# A three-helix minibinder against DNA polymerase III subunit delta

The starting design is a 72-residue minibinder: MSEEERDKEDKKVFIEALELAIKLKKKQGDFDQAKIIERKLERLKNISDRDDFDSYKENVIDFLEDFMEENS

Its target is DNA polymerase III subunit delta from an Acidobacteriota bacterium: MKLPKSSRALLYRAFSKVSEVARRRAPQTSGITVRQLSRSLKRGDVDPVYLVIGEEAFLRRKAIEALREIVDVEDDSSLAFQRIDGSVATMAEVLDAARSLPLFLPATDHPSHLVLVRSFDPGPAVDGELLAEYLDSPVGGTCLVFEAPKLDSRKAAAKLLSNHATRVNCQRIESAAEIRRWIENSADARGFSMAPEAIAYLLEMVGLELQQLNQELDKVELFATKGECMSSKDLERLLGRSRSYSVFELTDALVARQSDPAVQVLNRLLDDGEEPARLLAMVSWVIRQLITARDLAGRGCPERELLAQLGGRWNQRQLFIETAAECDLRIWEDLLVSCAESDVAVKMQRGPGSRGTLEGLCRRICGA

This is the structural model for those sequences.
Amino acid sequence: MKLPKSSRALLYRAFSKVSEVARRRAPQTSGITVRQLSRSLKRGDVDPVYLVIGEEAFLRRKAIEALREIVDVEDDSSLAFQRIDGSVATMAEVLDAARSLPLFLPATDHPSHLVLVRSFDPGPAVDGELLAEYLDSPVGGTCLVFEAPKLDSRKAAAKLLSNHATRVNCQRIESAAEIRRWIENSADARGFSMAPEAIAYLLEMVGLELQQLNQELDKVELFATKGECMSSKDLERLLGRSRSYSVFELTDALVARQSDPAVQVLNRLLDDGEEPARLLAMVSWVIRQLITARDLAGRGCPERELLAQLGGRWNQRQLFIETAAECDLRIWEDLLVSCAESDVAVKMQRGPGSRGTLEGLCRRICGA
Amino acid sequence: MSEEERDKEDKKVFIEALELAIKLKKKQGDFDQAKIIERKLERLKNISDRDDFDSYKENVIDFLEDFMEENS
Repeated sequence: MKLPKSSRALLYRAFSKVSEVARRRAPQTSGITVRQLSRSLKRGDVDPVYLVIGEEAFLRRKAIEALREIVDVEDDSSLAFQRIDGSVATMAEVLDAARSLPLFLPATDHPSHLVLVRSFDPGPAVDGELLAEYLDSPVGGTCLVFEAPKLDSRKAAAKLLSNHATRVNCQRIESAAEIRRWIENSADARGFSMAPEAIAYLLEMVGLELQQLNQELDKVELFATKGECMSSKDLERLLGRSRSYSVFELTDALVARQSDPAVQVLNRLLDDGEEPARLLAMVSWVIRQLITARDLAGRGCPERELLAQLGGRWNQRQLFIETAAECDLRIWEDLLVSCAESDVAVKMQRGPGSRGTLEGLCRRICGA
Repeated sequence: MSEEERDKEDKKVFIEALELAIKLKKKQGDFDQAKIIERKLERLKNISDRDDFDSYKENVIDFLEDFMEENS
């Protein structure tokens, strides 16, 4: 049902004020996000060439899904979508495909043809010349998409795409604050909300892996009542995970560098049946926050901005800053490597007992 | 204008927009979405620390921009 005309006027006026506030945000410097891409596509703003670039495969997949929806509105059998293996195709072949509109596609206001170049690898200098010619006069009706985890910026085609294509940023999200925002937005899109402590619980239990976080949110969605606000206790019940206060107790002890309390809580969680790999993820999360705090502080980041970049419960962020300053960045980074090595050792069945390995890591974080 | 006064004014802008969004969803009969917006409003009203406001305002802006797109 459409809103009444007077309600639309009130809506526009209120959101004009919101837009003014939003313009004071720091400008984005590495292209648009997948969320911003989706928003522009819903407005009908479809650009002729996109570069979907970054090491985060989950985000690249989401960007491609959004682009495909615009041109493939009826079903998957549409001839409007072409997928090209960019690791073996030449630029000439890519551009021939972009120029070859299918004869029987419906006439629309938006592109009727999507050419996706997967795993794009920029070629010799002649590819830059061909691409430059296309970019000067792109084919109307074609949306040409280059996707890659990274590009060799020394290559002419890569430089042209970076400068002239619409760049979709698919880099790994290392900021817990940005992941927290992603979680909130994802829950909103699913029709439920999450209390701040539930978000902290999810971050501290799962970490910053978008694919894993998405899988957990899919599980919550199956059981959440629409409009429901999920608490940390709801997540405990629905996801079959450790109690939130015990997870928080472990991470609190670690960030406070309280060795014996941390080991006592660790052992209680193990005795209660928590998986060693899960506990290793919780330890790794603490170390990643310490790395973030130490790195940003070392670069002269103001404390206010530093606090905003940290994840987890608000009341712990000042302590992360203080604790991170007690060691050089390299020491925290070496501990994160030790967490990765411990994970491999447990899986190889030849490592030391998981309990002893985890106890050792906790004591090393705490300065023992 | 001080940063504290600016934050207070920005908070008022967000509250006003969220209240309007709640009214519109209730009028449409979408009470599930209205509940989500009501909880955002409640959280925003109860934020007592500047740094938590700085963090949460980004979610509120993202939500309101999507709301505008869906209800224009």

Binder helices 1 and 3 lay hydrophobic side chains against target Leu11, Phe15 and Val18. Helix 3 also turns acidic residues toward several target arginines, while helix 2 meets the loops around target Gly191 and Gly227. Every structure and outcome here is a computer prediction, not a laboratory measurement. Mutations always refer to the binder.

## The charged contacts

Problem 1. If R43I/E58Y goes into the starting design, is the predicted complex more or less stable?

Solution. Less stable. Binder Arg43 forms a salt bridge with target Glu184, and binder Glu58 pairs with target Arg25 and Arg181. Neutral replacements cannot make these bridges, which may be why the variant has no reliable placement on the target. The starting design remains the current lead.

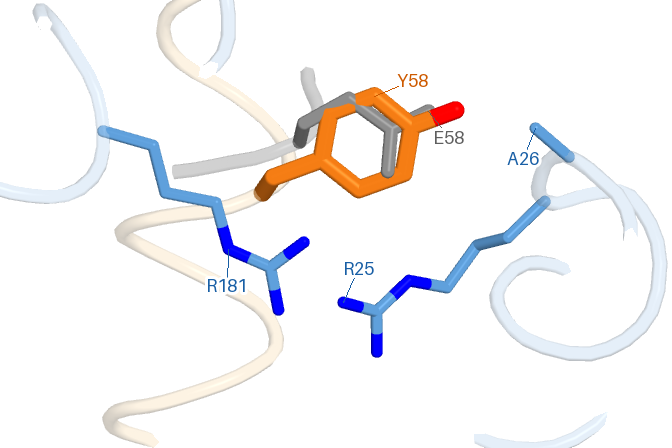
E58Y beside target Arg25 and Arg181, with the old side chain gray, the new one orange and target residues blue. Only one of the repeated predictions is pictured each time, with dashes for its possible hydrogen bonds; the discussion ignores those that don't recur across predictions.

Problem 2. Does R43Q/F67R cost anything in predicted binding?

Solution. Yes, predicted binding drops, and the docking becomes uncertain. Binder Gln43 lacks the charge that pairs with target Glu184, while binder Arg67 replaces a ring resting on target Leu11 and Phe15 with a charged group. Either change could be responsible.

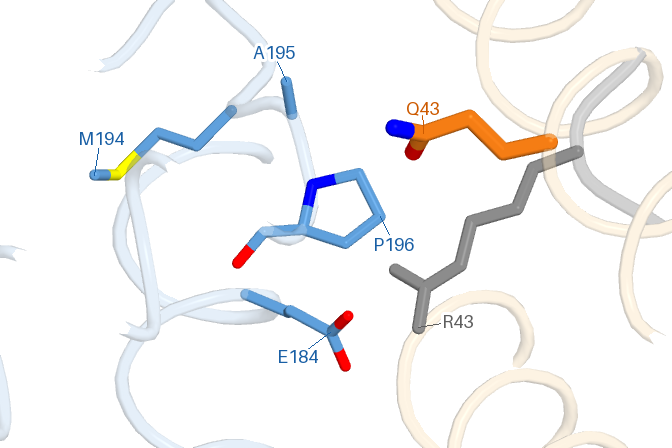
R43Q, overlaid on the earlier design's pose, near target Glu184 and Pro196.

Problem 3. Consider E3K. Does it raise, lower or preserve modelled binding?

Solution. It raises modelled binding, and this variant becomes the current lead. Binder Glu3 forms a salt bridge with target Arg304, whereas Lys3 finds no steady partner. Binder Asp49 and Asp51 also lose touch with target Trp314. These losses do not explain the gain.

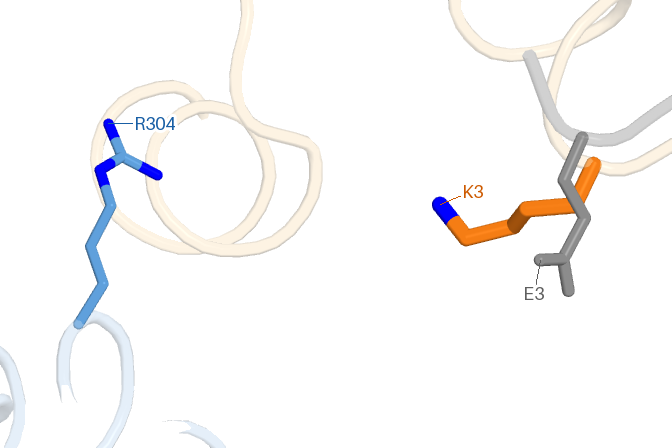
E3K near target Arg304.

Problem 4. Is the E58D/E70M variant predicted to bind less well than the current lead?

Solution. Yes, less well, and its position on the target is unresolved. Binder Asp58 keeps its charge but may be too short to bridge target Arg25 and Arg181. Binder Met70 cannot keep the salt bridge that Glu70 makes with target Lys42. The two effects cannot be separated.

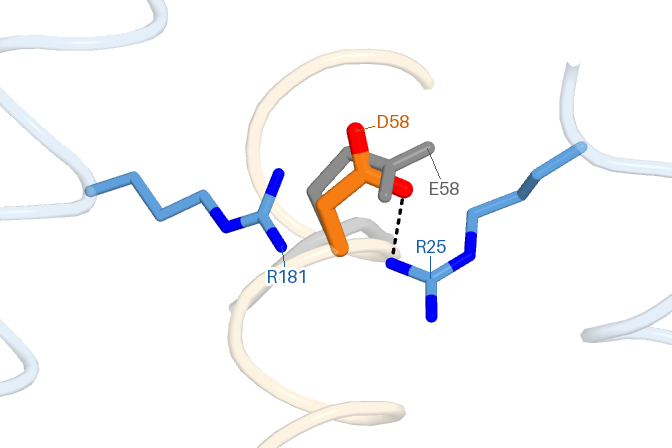
E58D with target Arg25 and Arg181.

## The target's loops and amino terminus

Problem 5. Should L24V/D32E go into an affinity-maturation round?

Solution. No; it is predicted to undermine binding. In the current lead, binder Leu24 touches target Leu3, and binder Asp32 lies against target Lys226. Both mutations keep the chemistry but alter the reach, so fit may matter here, though the variant yields no dependable structure to check.

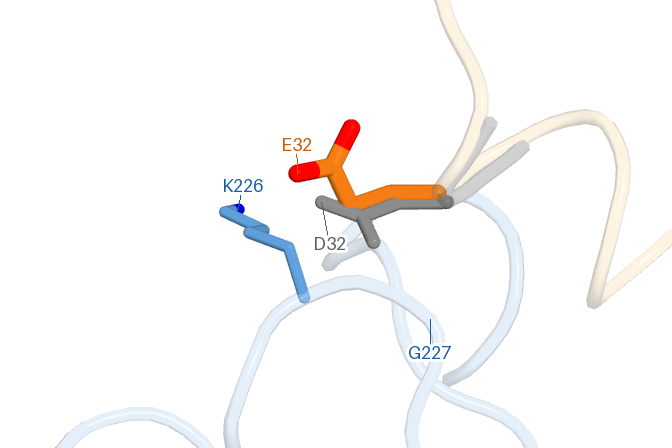
D32E beside target Lys226 and Gly227.

Problem 6. True or false: with I36R/M68I, the binder is no longer expected to bind as well as the current lead.

Solution. True; predicted binding weakens, and no clear docking emerges. Binder Ile36 sits against target Gly191, Phe192 and Gly227, where a long, charged arginine may fit poorly. Binder Met68 spans target Leu11, Tyr12 and Phe15, which the shorter, branched isoleucine may cover less well.

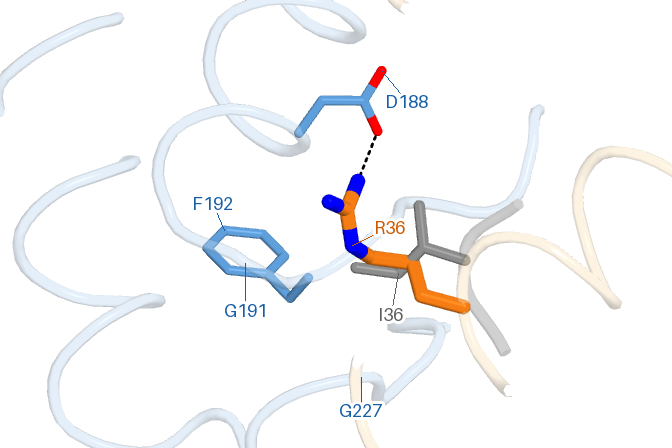
I36R among target Asp188, Gly191, Phe192 and Gly227.

Problem 7. With D32Q in the binder, is the modelled complex more or less stable?

Solution. Far less stable, with no trustworthy placement. Glutamine removes a negative charge next to target Lys226 and lengthens the side chain. Since the variant carrying D32E also loses ground, aspartate's short length may matter along with its charge.

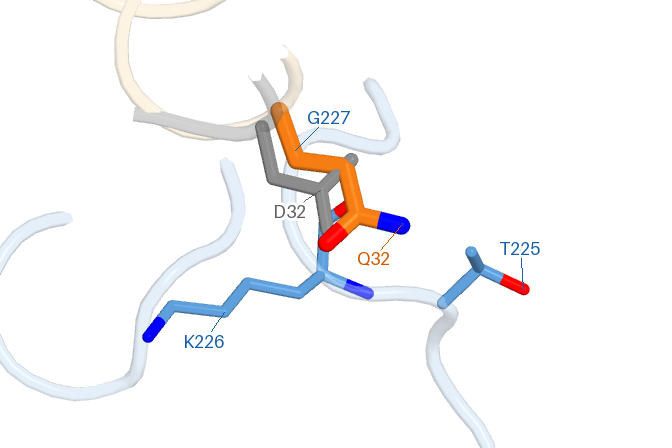
D32Q near target Thr225, Lys226 and Gly227.

Problem 8. Does L24H cost any predicted binding?

Solution. No cost; predicted binding holds, and the current lead stays. Binder His24 touches target Leu3 as leucine does, and binder Asp51 gains contact with target Arg304. Position 24 apparently tolerates a more polar ring.

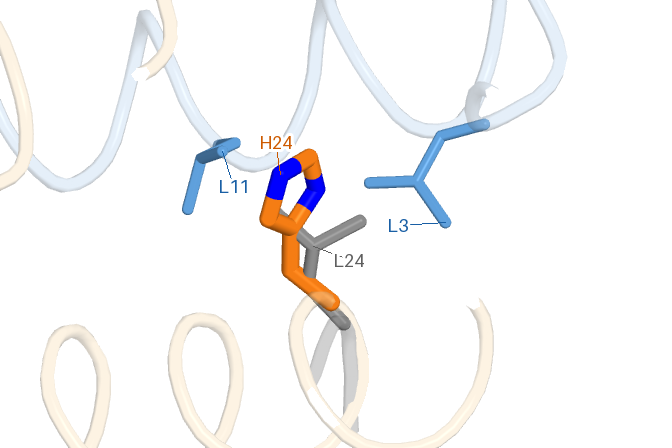
L24H with target Leu3 and Leu11.

## Around the target helix bearing Arg180

Problem 9. Consider K27S/S55E. Does predicted binding rise, fall or hold?

Solution. It rises greatly, and both mutations join the current lead. Binder Ser55 has no consistent partner, but Glu55 lies against target Ala177 and forms a salt bridge with target Arg180. Binder Asp51 also gains a bridge to target Arg304. Binder position 27 only grazes the target's amino terminus before and after, so Glu55 is the likelier cause, though it is not tested alone.

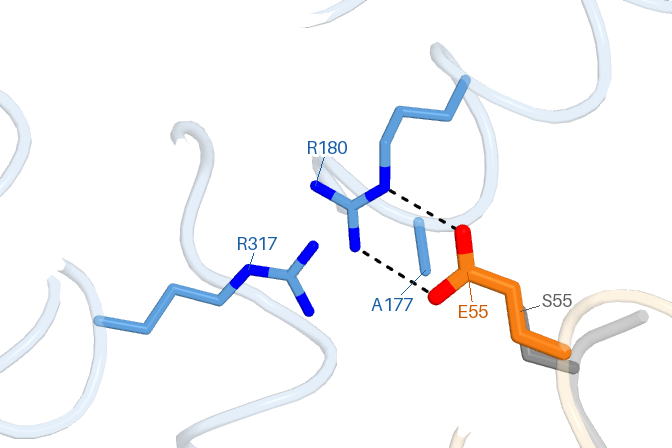
S55E with target Ala177, Arg180 and Arg317.

Problem 10. Does the A21S/I36L variant bind less well than the current lead in the prediction?

Solution. No, it is predicted to bind better, and both mutations carry forward. Binder Leu36 keeps target Gly191 and Phe192 and trades Gly227 for Ser193, while binder Lys35 picks up target Gly227. Binder Ala21 skims target Leu11, and Ser21 also brushes target Phe15. A better fit against the loops is plausible, but either mutation may contribute.

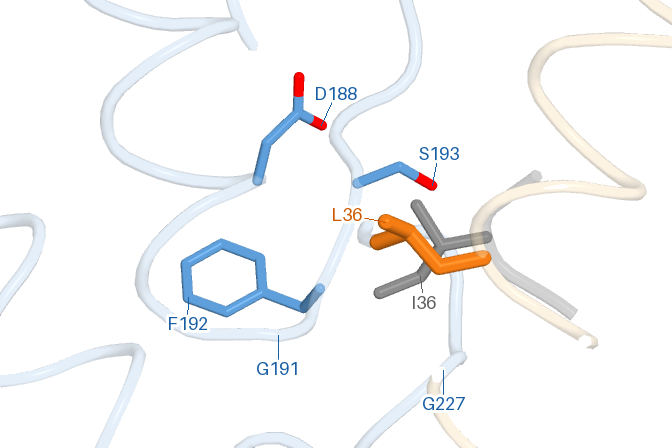
I36L among target Gly191, Phe192, Ser193 and Gly227.

Problem 11. Does Y56K/E58T belong in an affinity-maturation round?

Solution. No; it is predicted to undermine binding severely, leaving the binder's position uncertain. Binder Glu58 bridges target Arg25 and Arg181 and makes a backbone hydrogen bond with the former. Short, neutral threonine cannot replace those bridges. Binder Lys56 could in principle pair with target Glu184, but gives up the tyrosine ring resting there.

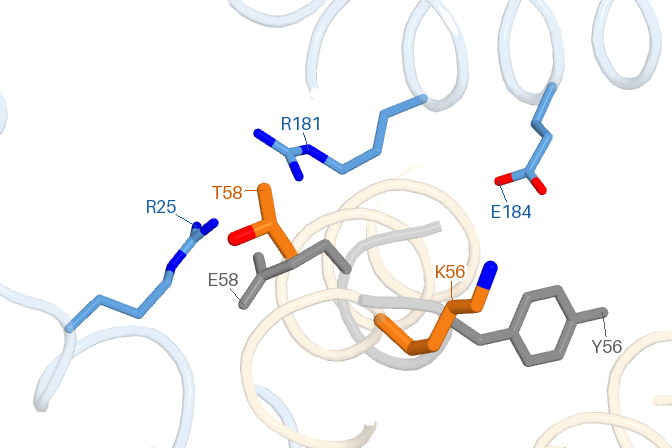
Y56K/E58T with target Arg25, Arg181 and Glu184.

## The hydrophobic face around target Phe15

Problem 12. True or false: with S72L, predicted binding falls below that of the current lead.

Solution. False; the variant is predicted to bind about as well, and is not adopted. Binder Ser72 makes no lasting contact, whereas Leu72 reaches target Leu11, Tyr12 and Phe15. Added hydrophobic contact at the chain's end brings no clear benefit by itself.

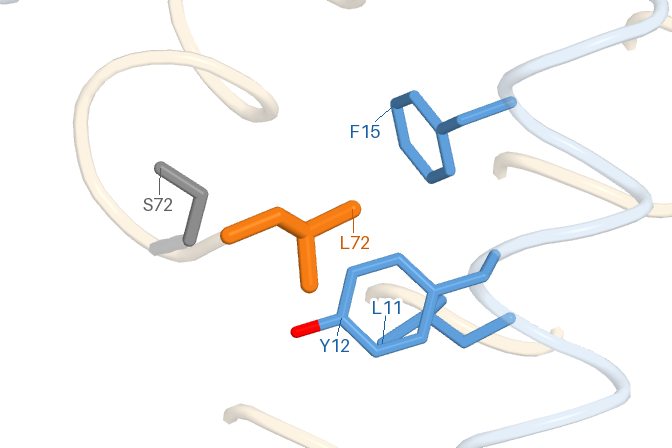
S72L beside target Leu11, Tyr12 and Phe15.

Problem 13. If E69D/S72L goes into the binder, is the computed complex more or less stable?

Solution. More stable, and the pair enters the current lead. Binder Glu69 touches target Arg39 and Arg43 but forms a salt bridge only with Arg43; the shorter Asp69 bridges both. Binder Leu72 again covers target Leu11, Tyr12 and Phe15, while binder Glu70 loses its bridge to target Lys42. Because S72L alone is neutral, E69D appears to make the difference, possibly in cooperation with Leu72.

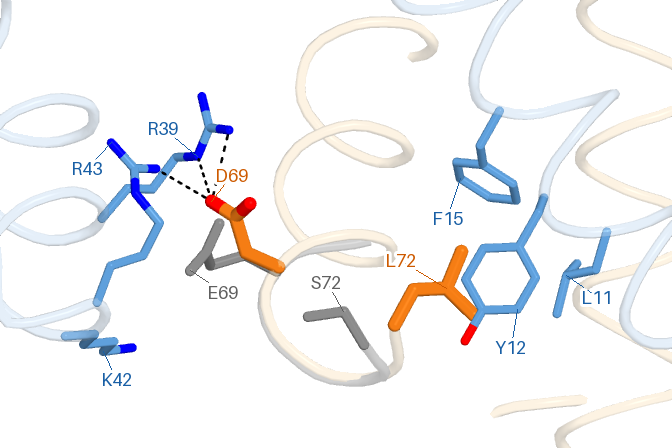
E69D/S72L with target Leu11, Tyr12, Phe15, Arg39, Lys42 and Arg43.

Problem 14. Does L24Q/L64D cost anything in modelled binding?

Solution. Yes, a great deal, and the variant cannot be placed reliably. Binder Leu64 rests on target Phe15 and Val18, where burying aspartate's charge would probably be costly. Binder Gln24 replaces the leucine next to target Leu3. Since histidine is tolerated there, Asp64 is the stronger suspect.

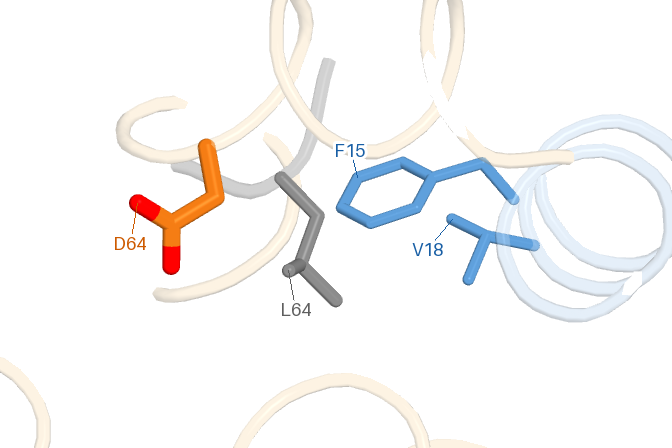
L64D, overlaid on the earlier design's pose, near target Phe15 and Val18.

Problem 15. Consider L20Y/L64F. Does it raise, lower or preserve predicted binding?

Solution. It lowers it sharply. The rings keep the leucines' partners: target Leu10 and Leu11 for binder Tyr20, and target Phe15 and Val18 for binder Phe64. Elsewhere, binder Phe14 gains target Val18, but binder Glu16 leaves target Ala14 and binder Lys35 loses its bridge to target Glu228. The added bulk may shift how the helices sit.

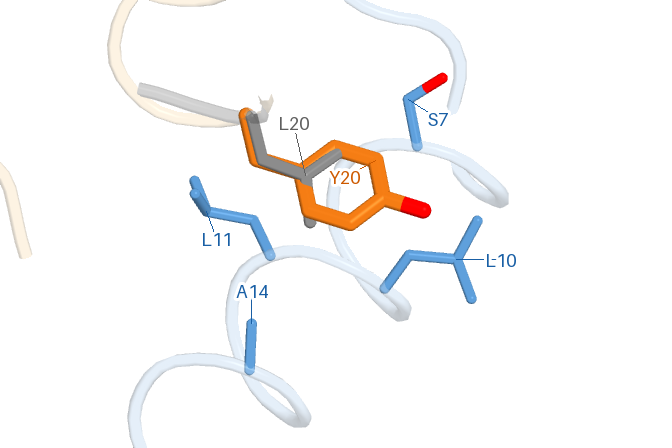
L20Y among target Ser7, Leu10, Leu11 and Ala14.

Problem 16. Is the S21K variant expected to bind less well than the current lead?

Solution. Yes, far less well. Binder Ser21 lightly touches target Leu11 and Phe15, while Lys21 only grazes Leu11. Binder Glu16 loses target Ala14, although binder Asp62 gains a backbone hydrogen bond with target Arg35. Alanine and serine both serve here, suggesting that a long, charged side chain fits poorly beside this hydrophobic face.

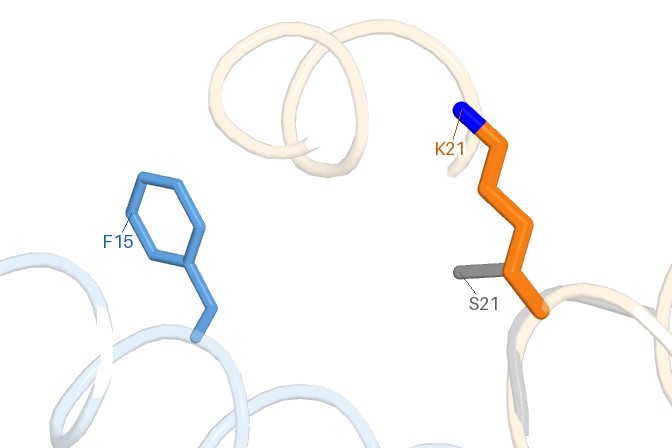
S21K near target Phe15.

Problem 17. Should A17F go into an affinity-maturation round?

Solution. No; it is predicted to weaken binding greatly. Binder Ala17 touches target Phe15, and Phe17 extends to target Leu11, Ala14 and Val18 as well. Other contacts appear too, but binder Glu16 loses target Ala14, and binder Glu58 loses its backbone hydrogen bond with target Arg25. The ring may act as a wedge where a methyl group fits.

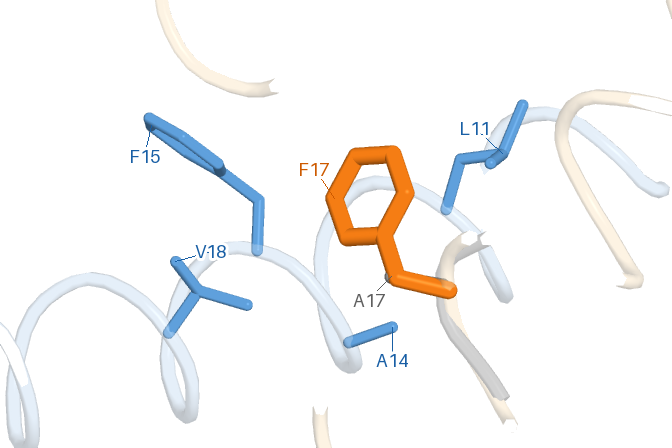
A17F among target Leu11, Ala14, Phe15 and Val18.

## The whole interface

The best design carries E3K/A21S/K27S/I36L/S55E/E69D/S72L and is predicted to bind far better than the start, with a confidently modelled interface.

Its sequence is: MSKEERDKEDKKVFIEALELSIKLKKSQGDFDQAKLIERKLERLKNISDRDDFDEYKENVIDFLEDFMDENL

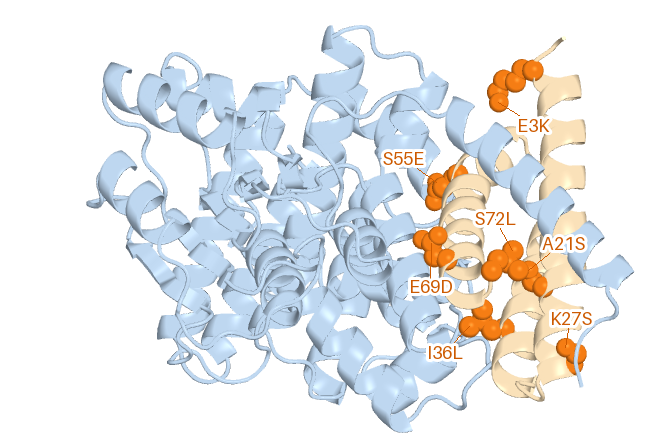
The final complex, with the target pale blue, the binder pale orange and side chains that differ from the start as orange spheres.

The predictions favor an acidic helix 3 facing the target's arginines: binder Glu55 for target Arg180, binder Glu58 for target Arg25 and Arg181, and binder Asp69 for target Arg39 and Arg43. Binder Asp62, Glu65 and Asp66 extend this network, though no trial tests them. On helix 2, the favored set is binder Asp32 beside target Lys226, binder Leu36 against target Phe192, and binder Arg43 opposite target Glu184.

Around target Leu11, Phe15 and Val18, the predictions favor leucines at binder positions 20 and 64, hydrophobic side chains at 67, 68 and perhaps 72, and small ones at 17 and 21. They argue against adding charge or aromatic bulk on this face, and against replacing binder Asp32, Arg43 or Glu58, though much of that evidence comes from paired mutations. Matching charge and size appears to count for more than simply adding contacts.